The target is MopB, a molybdenum-pterin-binding protein from Archaeoglobus. Its site comprises an N-terminal strand, a largely hydrophobic helix face and a C-terminal strand.

Target sequence: MDIRFRVWIEKGGNHVAGKGGVAILKAIEEEGSISAASKKLGMSYRYVWGYIKKMEEVIGKVVESEKGGSGGGKTVLTEKGREIVRLYEFYESIVKKLASGDFERVEVRDGKVTPEVQDGEYVLIKL

Starting 63-residue minibinder: MKRTYNNSLKMIDADSDAIYELTAEEDDDGKLILRIRRVGSDDEIGVLVESDDARLKFLSLLS

Backbone model:
Amino acid sequence: MDIRFRVWIEKGGNHVAGKGGVAILKAIEEEGSISAASKKLGMSYRYVWGYIKKMEEVIGKVVESEKGGSGGGKTVLTEKGREIVRLYEFYESIVKKLASGDFERVEVRDGKVTPEVQDGEYVLIKL
Amino acid sequence: MKRTYNNSLKMIDADSDAIYELTAEEDDDGKLILRIRRVGSDDEIGVLVESDDARLKFLSLLS
């Protein structure tokens, strides 16, 4: 079975980020600089910086400078930047589960789920 | 010609009671695009379906 799809986030009809944009944000958080993130991803610095700028035109700052102690400053994600990564990963996982059938059928009656499921976070699809 | 499917699927986050609506359309090349929107928000998630097996799976959820 060949299940392929691409996911992206929009706000007000404007593209914010897809897999590439999220990879950039994650690499910045891991590497501490745009330059190092660009090298890790095999992308040009100009491309990465341009992607970030376009994203920020839609949703505001996603990266910021942080003053470091002995190591000097570094680039980190803002809360908005972390939110985009979390949002993308949440929706990608839901879409993957829907496409693969990785979900269980349950009946909800009087606030009880039957059969009982393990503790966890769930999305219910009302049939 | 762009095709829009009239059925929609509602999804509920059981912890927050947030409601999401999934709809489907086709682009000009006939590829299936899904849209997921949180009710009450202008945020939207787009999904480009890139395989025939995925297309069949997603369309079965909407029928």

All structures and changes in binding described here are predictions, not measurements. Each trial mutates the baseline, meaning the best binder so far.

Trial 1. What does Ile19Val do in the binder's second strand?

Prediction: Predicted binding is essentially unchanged, and the baseline stays. Neither side chain makes steady contact with the target, which may be why losing a methyl group matters little.

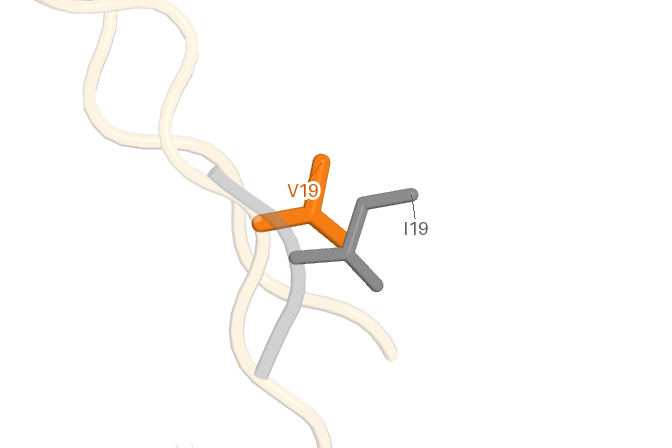
Ile19Val, with the old side chain gray and the new orange; target residues, blue in other close-ups, are too distant to draw. Each close-up shows one of several predicted models, with close polar atoms joined by dashes; the discussion ignores those that don't recur across predictions.

Trial 2. How does Glu50Ser + Asp53Arg + Lys57His fare?

Prediction: The calculation strongly disfavors it and finds no reliable bound arrangement. Loop residue Glu50 had formed a salt bridge with target Arg6, while helix residues Asp53 and Lys57 touched the target's N-terminus. The blame cannot be divided among them.

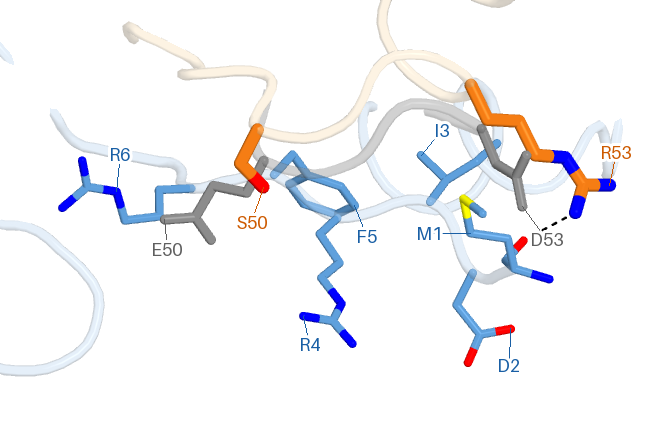
Glu50Ser and Asp53Arg beside target Met1 through Arg6.

Trial 3. What follows from Val47Trp in the fourth strand?

Prediction: A large predicted loss, with the binder's placement uncertain. Valine had nestled against target Phe5, Val7 and Val95, where tryptophan is probably too bulky.

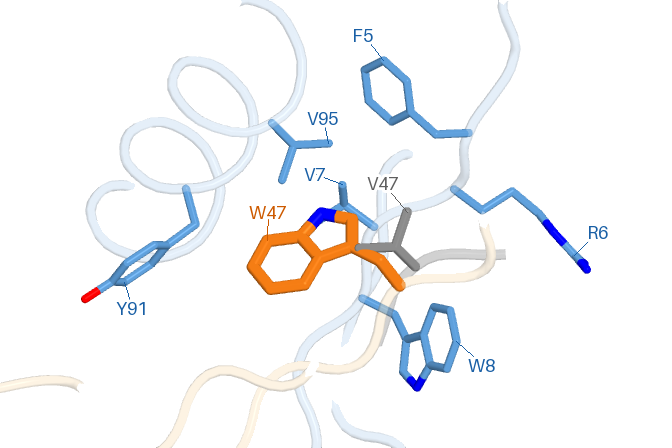
Val47Trp among target Phe5, Val7, Tyr91 and Val95.

Trial 4. What about Val49Glu, further along that strand?

Prediction: It scores far below the baseline, without a convincing complex. Valine only grazes target Arg4 and Phe5, so contacts explain little; a charge here may disturb the binder's own fold.

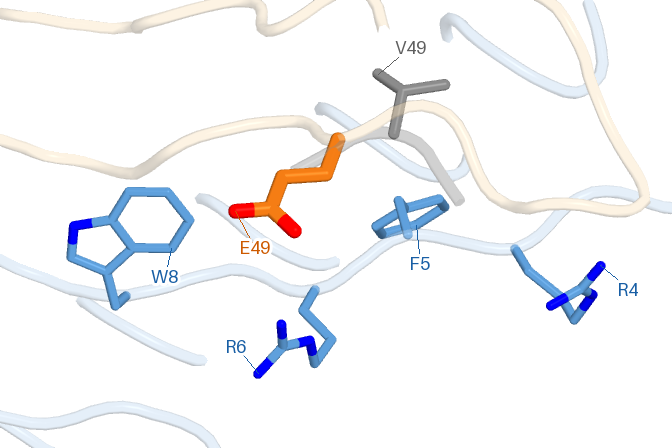
Val49Glu laid onto the earlier pose, near target Arg4, Phe5, Arg6 and Trp8.

Trial 5. What happens when Glu44Arg reverses a fourth-strand charge?

Prediction: Predicted binding is reduced. Arginine keeps the backbone hydrogen bond to target Glu10 and replaces a like-charge pairing with a salt bridge. However, binder Asp42 loses its bridge to target Lys11, and binder Ala14 leaves target Tyr122 and Leu124, perhaps outweighing that attraction.

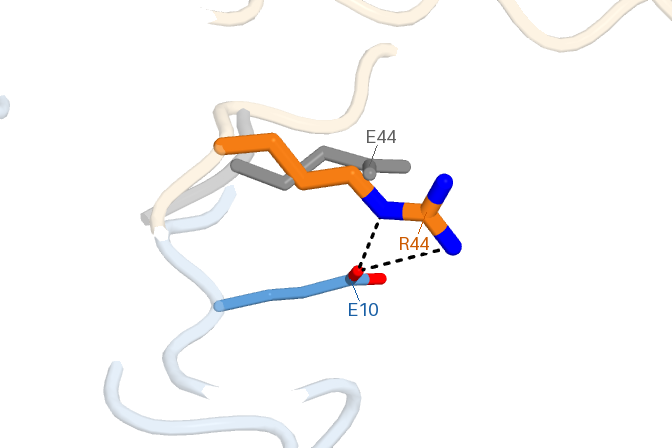
Glu44Arg opposite target Glu10.

Trial 6. How does Ala14Gly + Asp43Glu + Lys57Tyr compare?

Prediction: A large predicted gain makes this the baseline. In the loops, residue 14 moves its backbone hydrogen bond from target Tyr122 to Ile125, and residue 43 trades a salt bridge with target Lys11 for contact with Leu87. Where lysine touched target Met1 and Ala99, Tyr57 lies against target Leu98 and Ala99 and hydrogen-bonds to the backbone of Leu98 and Gly101. Binder Lys10 also pairs with target Val123. Rearranged strand pairing and a better-anchored helix may both contribute, but no mutation is isolated.

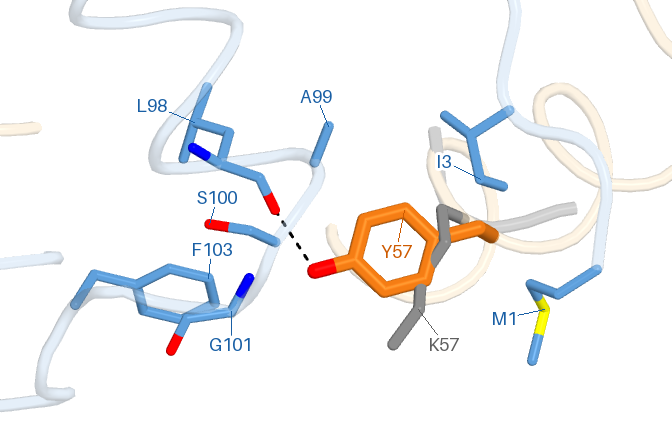
Lys57Tyr with target Met1, Leu98, Ala99 and Gly101.

Trial 7. What does Glu44Arg do on this baseline?

Prediction: It is strongly disfavored by the calculation. The backbone bond to target Glu10 persists without a salt bridge. Binder Ile45 gains target Val7 and binder Glu43 loses target Leu87, changes that hardly explain so large a drop.

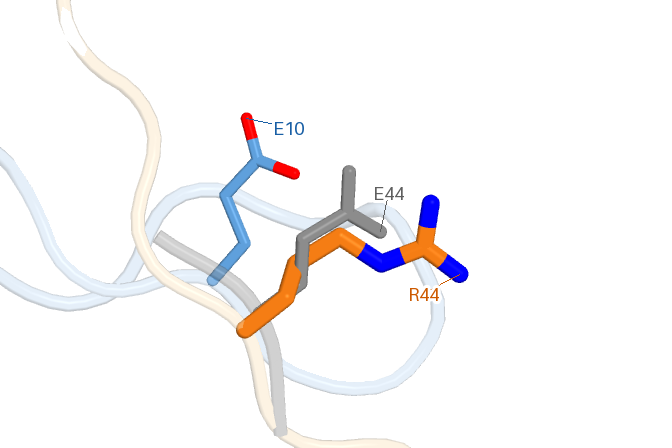
Glu44Arg beside target Glu10.

Trial 8. What is the effect of Leu61Ala in the helix?

Prediction: Predicted binding is sharply reduced, and no dependable placement emerges. Leucine had rested against target Leu98 and Phe103, a hydrophobic patch that alanine is probably too short to cover.

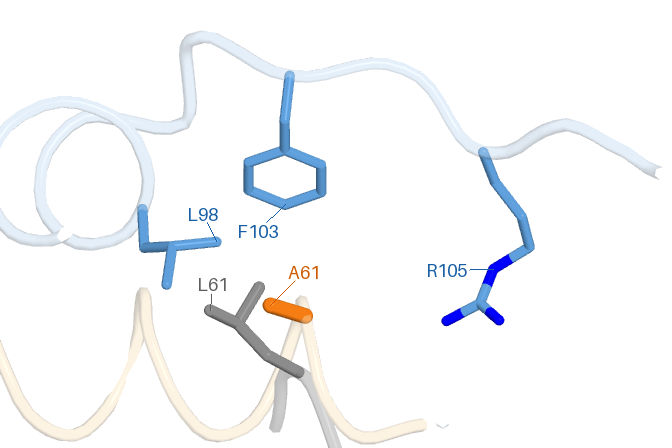
Leu61Ala near target Leu98, Phe103 and Arg105.

Trial 9. Where does Arg35Asn + Glu44Lys + Asp53Asn land?

Prediction: It scores far below the baseline, and the complex is uncertain. Third-strand Arg35 had formed a salt bridge with target Glu10, Glu44 had paired with that residue's backbone, and Asp53 had hydrogen-bonded to target Asp2. Losing the bridge is one possible cause.

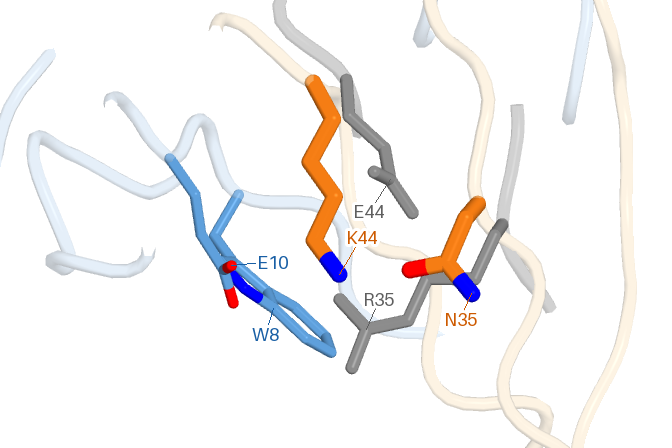
Glu44Lys and Arg35Asn with target Trp8 and Glu10.

Trial 10. What if Glu44Ile removes the charge?

Prediction: The result is a large predicted loss. The backbone bond to target Glu10 survives, but binder Lys10 loses target Tyr122 and Val123. Relieving the like-charge pairing is apparently not enough to help.

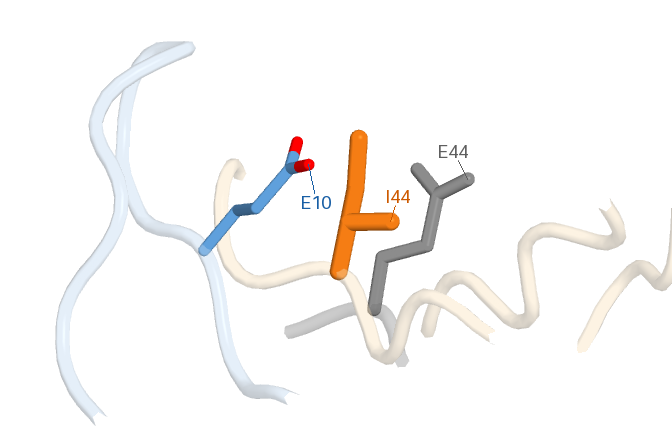
Glu44Ile opposite target Glu10.

Trial 11. How does Asp17Gly + Val39Ile + Glu44Arg fare?

Prediction: Predicted binding is improved, and all three carry forward. Strand position 17 and loop position 39 have no lasting target contact before or after, while Arg44 keeps the backbone bond to target Glu10. Since Glu44Arg alone scores far below the same baseline, one or both companions seem to matter, perhaps through the binder's conformation. The contacts do not explain the gain.

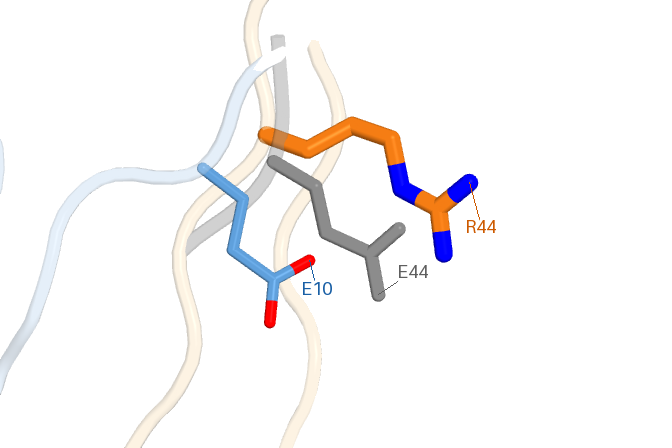
Glu44Arg next to target Glu10.

Trial 12. What does Tyr20Phe do in the second strand?

Prediction: It is favored by the calculation and joins the baseline. Both rings sit against target Phe90 and Tyr91, so this aromatic surface may simply prefer a partner without a polar hydroxyl.

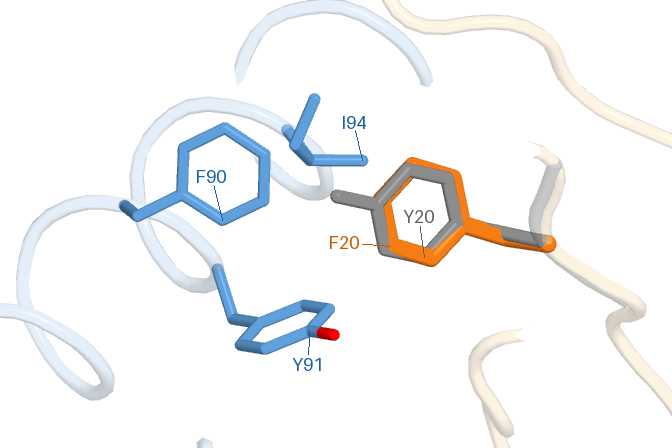
Tyr20Phe with target Phe90, Tyr91 and Ile94.

Trial 13. What comes of Asp13Arg + Gly46Ala + Glu50Leu?

Prediction: Predicted binding falls steeply, and the binder shifts. First-strand residue 13 loses target Phe90, while fourth-strand Ala46 adds contact with target Trp8 and Glu10. Leu50 keeps backbone pairing with target Arg4 but forfeits the Arg6 salt bridge. Lost charge pairing or crowding at position 46 could be responsible.

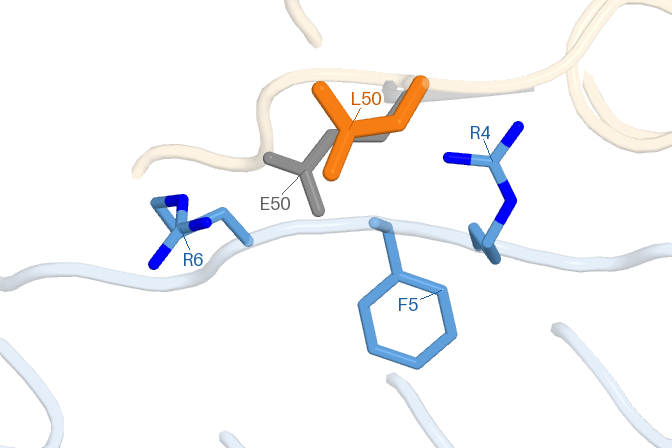
Glu50Leu beside target Arg4, Phe5 and Arg6.

Trial 14. How does Asp13Met compare?

Prediction: Predicted binding is about the same, so aspartate stays. Methionine retains target Phe90 and reaches Ile94, Ile125 and Leu127, but binder Leu61 loses target Leu98. The hydrophobic gains and losses may cancel.

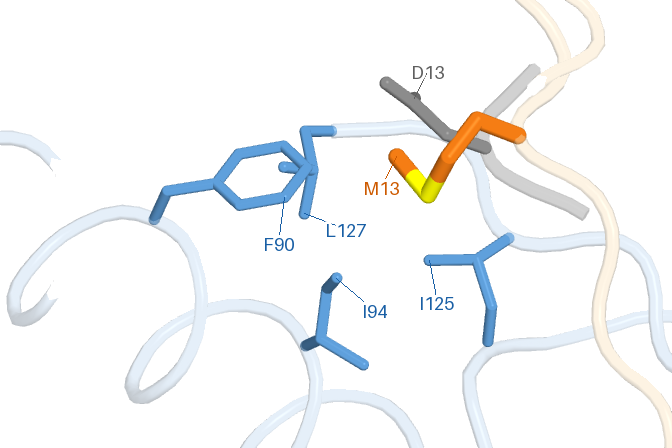
Asp13Met among target Phe90, Ile94, Ile125 and Leu127.

Trial 15. What about Arg38Tyr in the third strand?

Prediction: The calculation strongly disfavors it. Either side chain merely brushes target Tyr91, but binder Glu43 loses its hydrogen bond to that residue. Arginine may help position the neighboring loop.

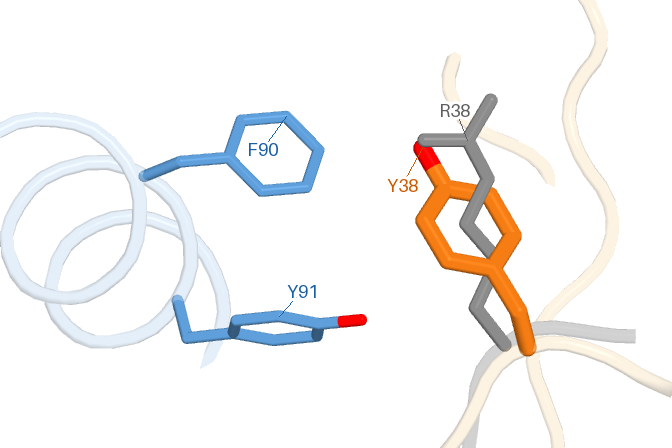
Arg38Tyr near target Phe90 and Tyr91.

Trial 16. What follows from Lys10Ala + Asp42Glu + Gly46His?

Prediction: A large predicted loss, with the binder displaced. First-strand residue 10 switches its backbone pairing from target Val123 to Ile125, and loop residue 42 loses its salt bridge to target Lys11. His46 adds contact with target Trp8 and a hydrogen bond to Glu10, which apparently cannot compensate. Individual effects remain unresolved.

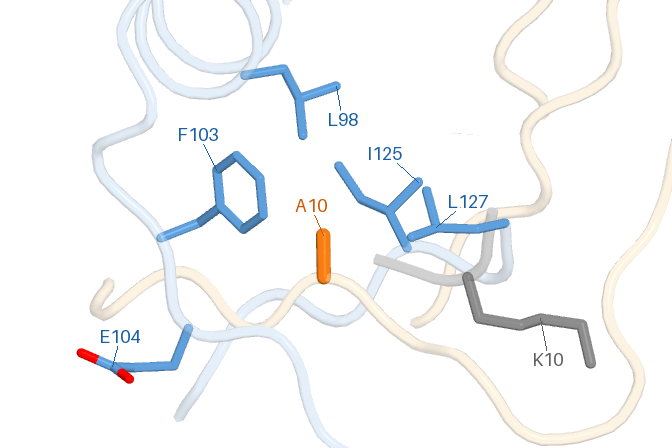
Lys10Ala, with the old binder laid onto the new pose, near target Phe103, Ile125 and Leu127.

The best design comes from trial 12 and carries Ala14Gly + Asp17Gly + Tyr20Phe + Val39Ile + Asp43Glu + Glu44Arg + Lys57Tyr. Its predicted binding is far above the starting design's, and its interface is modelled with confidence.

Final sequence: MKRTYNNSLKMIDGDSGAIFELTAEEDDDGKLILRIRRIGSDERIGVLVESDDARLYFLSLLS

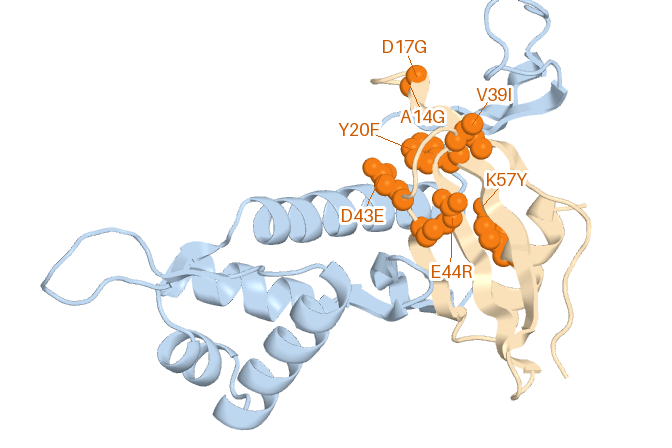
The final complex, with the target pale blue, the binder pale orange and side chains that differ from the start as orange spheres.

The predictions favor a binder that pairs backbones with both target strands: binder positions 44, 46, 48 and 50 with target Glu10, Trp8, Arg6 and Arg4, and binder positions 10, 12 and 14 with target Val123 and Ile125. Against the target's helix, they favor fitted hydrophobic side chains: compact Val47, longer Leu61 and Phe20, alongside the untested Ile36 and Ile45.

The best binder also has Tyr57 reaching the end of that helix, glycine at 14 and 46, and salt bridges from Arg35, Asp42 and Glu50 to target Glu10, Lys11 and Arg6, respectively. Support for these comes only from combined mutations.

The predictions argue against great bulk at binder position 47, alanine at 61, glutamate at 49 and tyrosine at 38. They also disfavor changing Glu44 alone to arginine or isoleucine, despite the nearby like charge; Arg44 is favored only in the company of Gly17 and Ile39.